Client: What are we starting from?

Consultant: The target is the type I-E CRISPR-associated protein Cas6/Cse3/CasE from Micrococcales, and the binder is a 72-residue minibinder. All structures and binding effects here are computed, not measured.

Client: These are the sequences. How does the binder sit?

Target: MTFLSRIYINPRTRGGRLFLTNRQAMHAAVEGCFPPDGIDKSTGRVLWRLDKDRYRQTLYVVSPIKPDMRHIVEQAGWDGQEWDTADYSTFLSKLDNGQKWAFRLVANPVKALSRGEGTRGKIVPHVGVEHQKRWLLERAHKHGFSLNVQDSAGEIPDLAVTERLDHRFAKSRVSGTNRARQRITLRLVQFDGSLTVEDAGELREVLVQGIGRGRAYGGGLLTLRRIEPNGLS

Starting binder: MNLDEKFKNLEKRLDKLSDDQEELRGMFRVIYGIYKNAKRQEPAWQEGQYKRIDKYLKAIEEIVKELEKEQQ

Consultant: Its second helix lies across the target's helices, with Met27, Val30 and Ile34 against an alanine-rich surface. Its third helix reaches the target's Phe34–Pro36 loop and, farther along, Arg181.

Client: What happens with Gly33Gln and Asn37Arg in the binder?

Consultant: Gly33 grazes the target's His71 and Gln75, while Asn37 hydrogen-bonds to Asp68 and rests on His71. The variant comes out far behind in the prediction, with no reliable pose. Arginine may crowd the site, but the two effects cannot be separated.

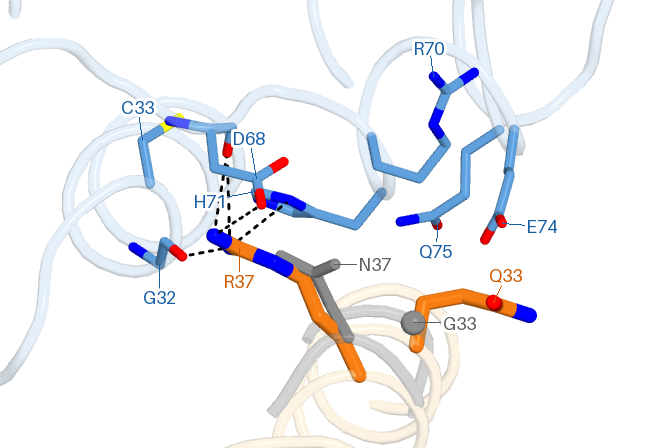
Gly33Gln and Asn37Arg near target Asp68, His71 and Gln75, with old side chains gray, new ones orange and target residues blue. Only one of the repeated predictions is pictured each time, with dashes for its possible hydrogen bonds; the text goes by what most predictions agree on, which may be fewer bonds.

Client: And Gln49Met?

Consultant: Gln49, in the third helix, hydrogen-bonds to the backbone of target Gly32 and Phe34 and touches Pro36. The mutation is computed to be favorable, making this the current lead. Methionine packs against Gly32 and Pro36, while binder Arg52 loses its bond to Phe34. Nonpolar packing apparently outweighs the lost hydrogen bonds.

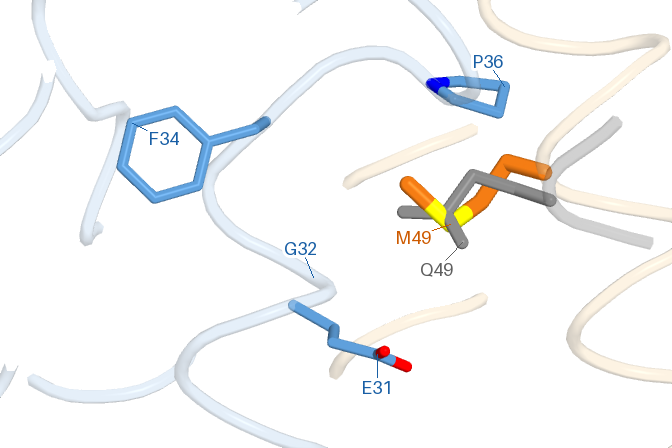
Gln49Met beside target Gly32, Phe34 and Pro36.

Client: With Met49 kept, what about Gln41Asn?

Consultant: Gln41, in a loop, hydrogen-bonds to target Asp68. The variant ties with the current lead and is not kept. The shorter amide makes the same bond, and elsewhere gains in hydrogen bonding may offset lost packing.

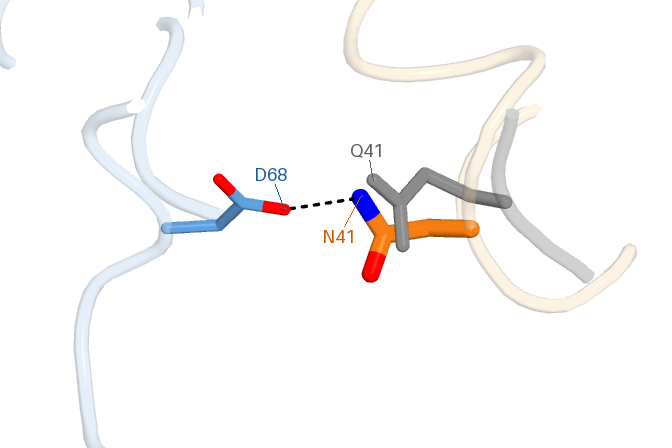
Gln41Asn beside target Asp68.

Client: How does Arg29Leu fare?

Consultant: Arg29, in the second helix, lies near another positive charge, target Arg14. The variant is inferior by the score. Leucine packs on Arg14, with a backbone hydrogen bond to Gln75, while binder Arg40 now nears the like-charged Arg70. These contacts do not clearly explain the loss.

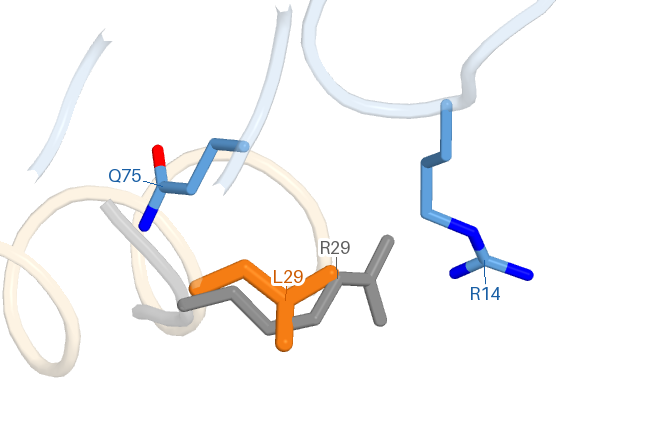
Arg29Leu near target Arg14 and Gln75.

Client: What of Gly48Ile?

Consultant: Gly48, in the third helix, just brushes target Pro36. Isoleucine is computed to be strongly unfavorable, and the placement becomes uncertain. A bulky, branched side chain probably cannot fit so near the loop.

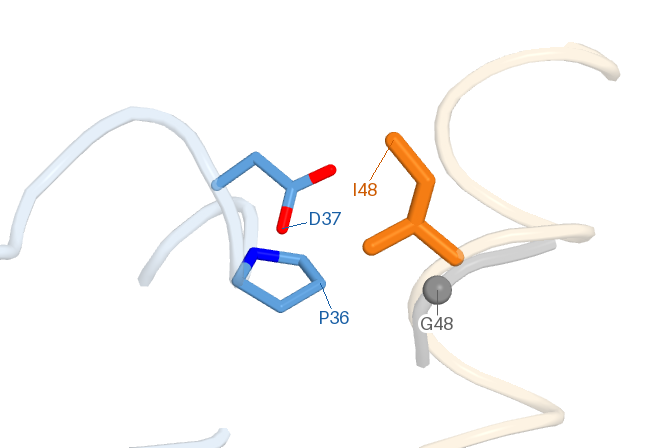
Gly48Ile beside target Pro36 and Asp37.

Client: Suppose we combine Ile34Leu and Arg40Lys.

Consultant: Ile34 packs against target Ala28, Gly32 and His71. Arg40, late in the second helix, lies on Arg70 and forms a salt bridge with Glu74. This pair is far inferior by the score, with no dependable pose. Both mutations preserve chemical character, so shape or reach may matter at either site.

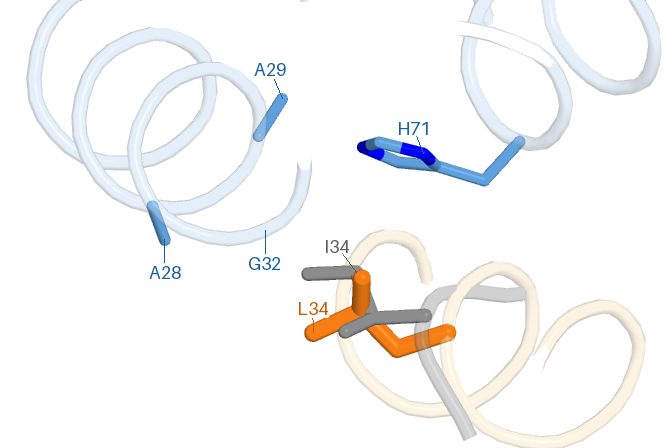
Ile34Leu near target Ala28, Gly32 and His71.

Client: And Asn37Thr with Arg40His?

Consultant: In the current lead, Asn37 rests on target His71, and Arg40 contacts Arg70 and Glu74. The prediction puts the variant far behind and settles on no clear pose. Histidine, shorter and mostly neutral, may lose the salt bridge, though threonine's branching could also be responsible.

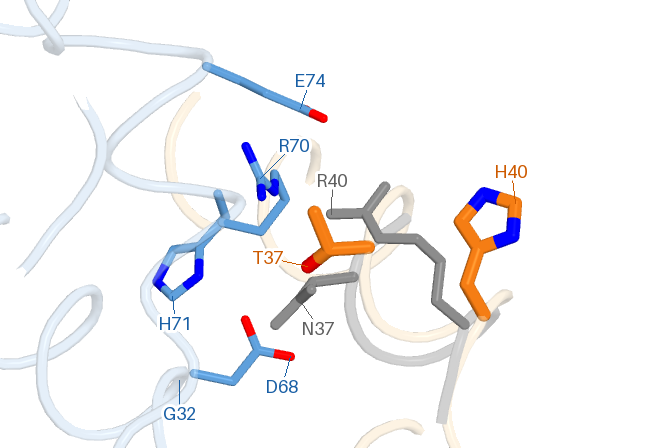
Asn37Thr and Arg40His near target Arg70, His71 and Glu74.

Client: What about Ile34Leu with Arg40Glu?

Consultant: These replace the isoleucine over target Gly32 and the arginine paired with Glu74. The combination is computed to be highly unfavorable, without a trustworthy pose. Glutamate could repel Glu74, but both Leu34 variants also lose Arg40, so neither position can be singled out.

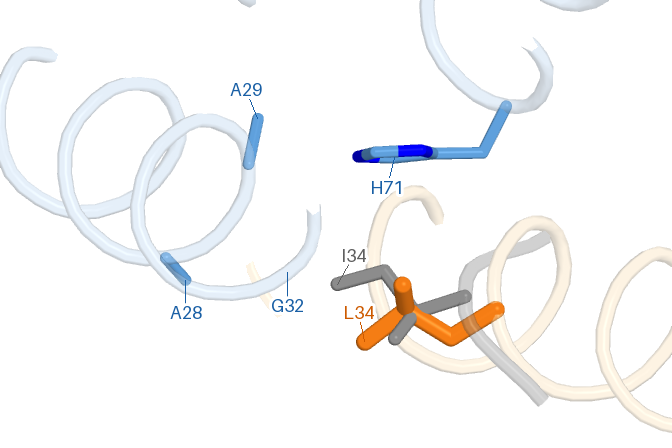
Ile34Leu beside target Ala28, Ala29, Gly32 and His71.

Client: What does Glu66Asp do?

Consultant: Glu66, late in the third helix, forms a salt bridge with target Arg181. The prediction is essentially unchanged, and the current lead stays. Aspartate makes no lasting target contact, suggesting that this peripheral bridge adds little.

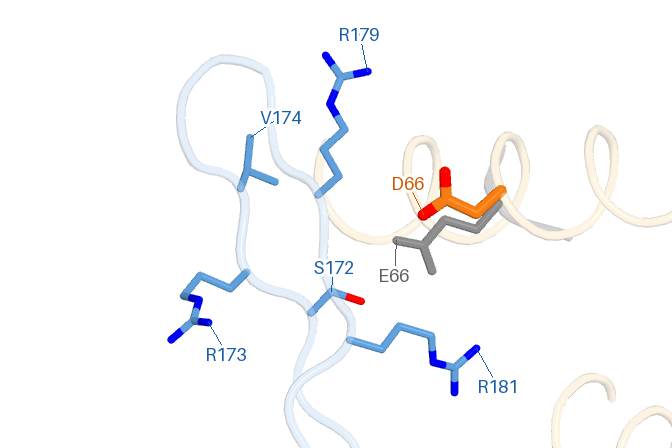
Glu66Asp near target Arg179 and Arg181.

Client: And Gly48Ser?

Consultant: This replaces the glycine skimming target Pro36. The variant is level by the score and is not adopted. Serine packs against Pro36, so there seems to be room for a small side chain, though not for isoleucine.

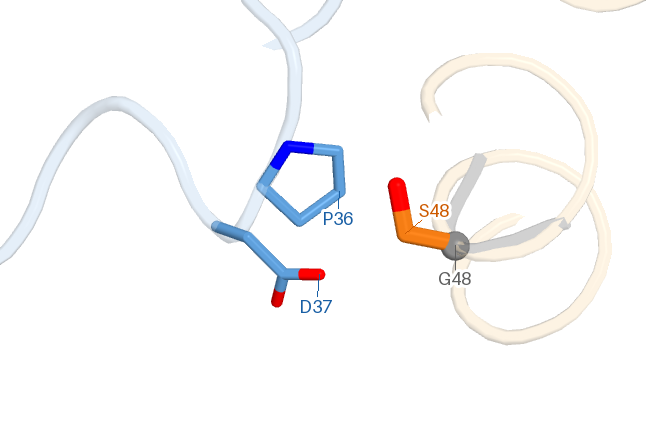
Gly48Ser beside target Pro36 and Asp37.

Client: How about Glu66Gln?

Consultant: It removes the charge that pairs with target Arg181. The mutation is computed to be neutral, so Glu66 remains. Glutamine holds no stable contact, again implying that the bridge is dispensable.

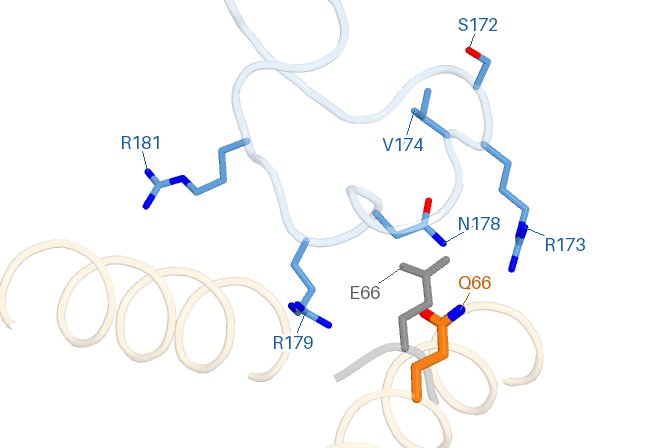
Glu66Gln near target Arg179 and Arg181.

Client: What follows from Val30Asp and Gln41Phe?

Consultant: Val30 packs against target Phe19, and Gln41 bonds to Asp68. The variant falls far behind in the prediction, with no convincing pose. Burying a charge beside Phe19 is probably costly, but phenylalanine also cannot make glutamine's hydrogen bond, so either could contribute.

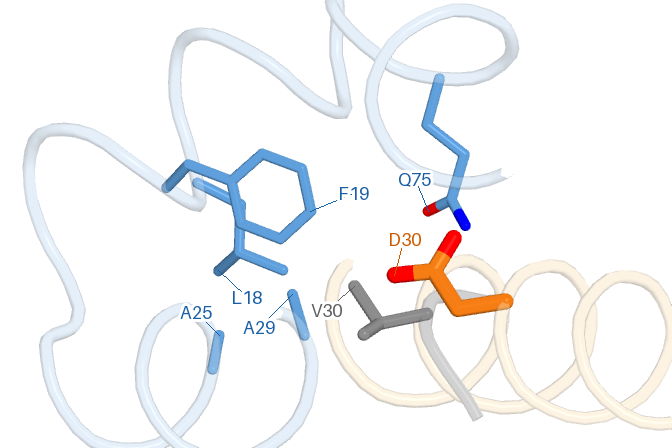
Val30Asp, laid onto the earlier design's pose, near target Leu18, Phe19 and Ala29.

Client: And Gly33His?

Consultant: Gly33 has only glancing contact with target His71 and Gln75. The variant comes out about even and is not carried forward. Histidine hydrogen-bonds to Glu74 and packs on Gln75, and binder Asp20 pairs with Arg183, but Asn37 loses its packing on His71. Position 33 apparently has room, with no net benefit from filling it this way.

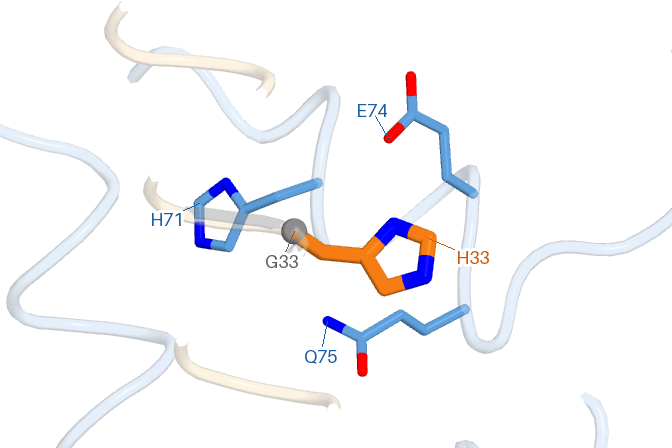
Gly33His beside target His71, Glu74 and Gln75.

Client: What about Glu23Asp plus Val30Glu?

Consultant: Glu23 hydrogen-bonds to target Asn22, and Val30 sits against Phe19. By the score this variant is greatly inferior, and its pose is unresolved. A second acid at position 30 strengthens the suspicion that this nonpolar patch disfavors charge, although the shorter Asp23 could matter too.

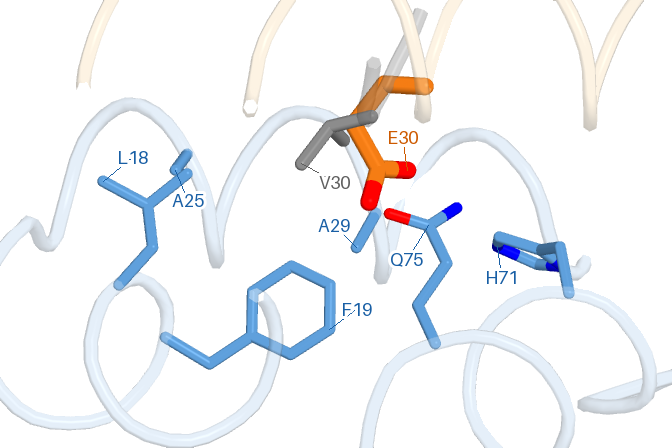
Val30Glu, laid onto the earlier design's pose, near target Phe19, Ala25 and Ala29.

Client: How does Trp45Arg turn out?

Consultant: Trp45, early in the third helix, covers target Cys33, Phe34 and Pro35. Arginine is computed to be unfavorable and leaves the pose in doubt. A flexible, charged chain is probably a poor substitute for a broad ring on this nonpolar surface.

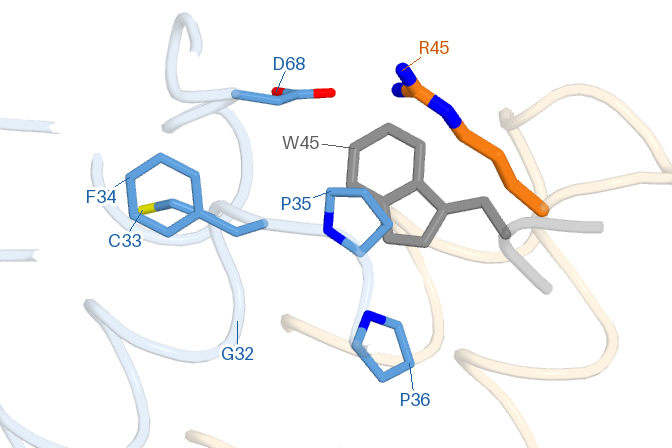
Trp45Arg beside target Cys33, Phe34 and Pro35.

Client: And Ile34Val with Ile60Leu?

Consultant: Ile34 touches target Ala28, Gly32 and His71, while Ile60, in the third helix, has no persistent target contact. The variant comes out far ahead in the prediction and becomes the current lead. Val34 packs only on Gly32, Leu60 stays off the target, and binder Asn37 gains a hydrogen bond to Gly32's backbone. Valine may let the helix settle closer, or leucine may improve the binder's own packing. Neither is tested alone.

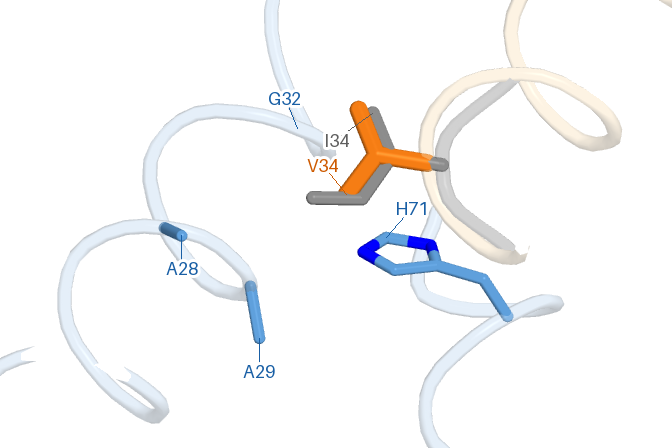
Ile34Val beside target Ala28, Gly32 and His71.

Client: On that background, what does Arg40Phe do?

Consultant: Arg40 still lies along target Arg70 and pairs with Glu74. The variant is far inferior by the score and is dropped. Phenylalanine keeps the Arg70 packing but loses the salt bridge. Binder Lys36 pairs with Glu74 instead and Val34 touches His71, while Asn37 loses its bond to Gly32. Packing alone seems unable to replace arginine's charge and reach.

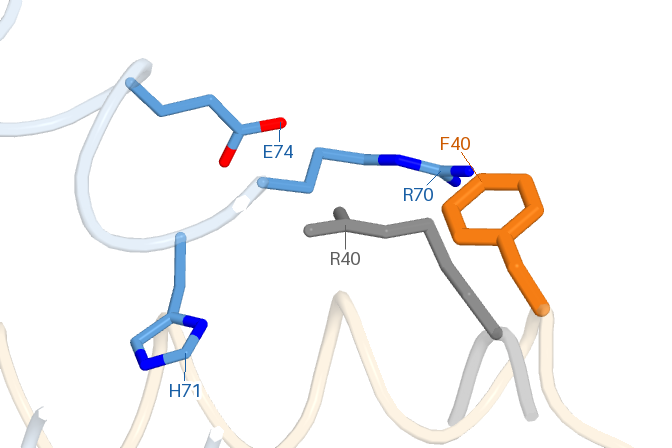
Arg40Phe near target Arg70, His71 and Glu74.

Client: Which design is best overall?

Consultant: The one carrying Gln49Met, Ile34Val and Ile60Leu. It is far superior to the start by the score, with a confidently modelled interface.

Final binder: MNLDEKFKNLEKRLDKLSDDQEELRGMFRVIYGVYKNAKRQEPAWQEGMYKRIDKYLKALEEIVKELEKEQQ

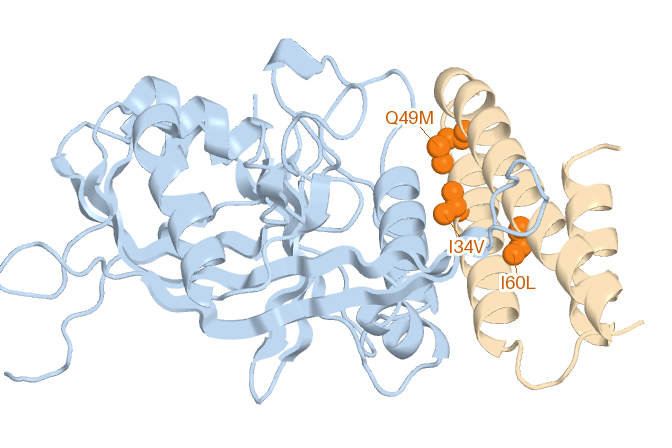
The final complex, with the target pale blue, the binder pale orange and side chains that differ from the start as orange spheres.

Client: So what does this target want from a binder?

Consultant: The predictions favor a nonpolar center: binder Met27 on target Gln24 and Ala25, Val30 on Phe19 and Ala29, and Val34 on Gly32, this last tested only alongside Leu60. Against the target's Phe34–Pro36 loop, they favor aromatic Trp45, nonpolar Met49 and a small residue at 48.

Around that center, the best model has polar binder residues: Glu23 at target Asn22, Asn37 at Gly32 and His71, an amide at 41 for Asp68, Arg52 and Tyr56 at Glu31, and Arg40 at Glu74. Binder position 33 tolerates histidine, and the salt bridge from 66 appears optional.

The predictions argue against branched bulk at binder position 48, arginine at 45, leucine at 29 and phenylalanine at 40. Acids at 30, leucine at 34 and replacements for Asn37 also look risky, though that evidence comes only from paired mutations.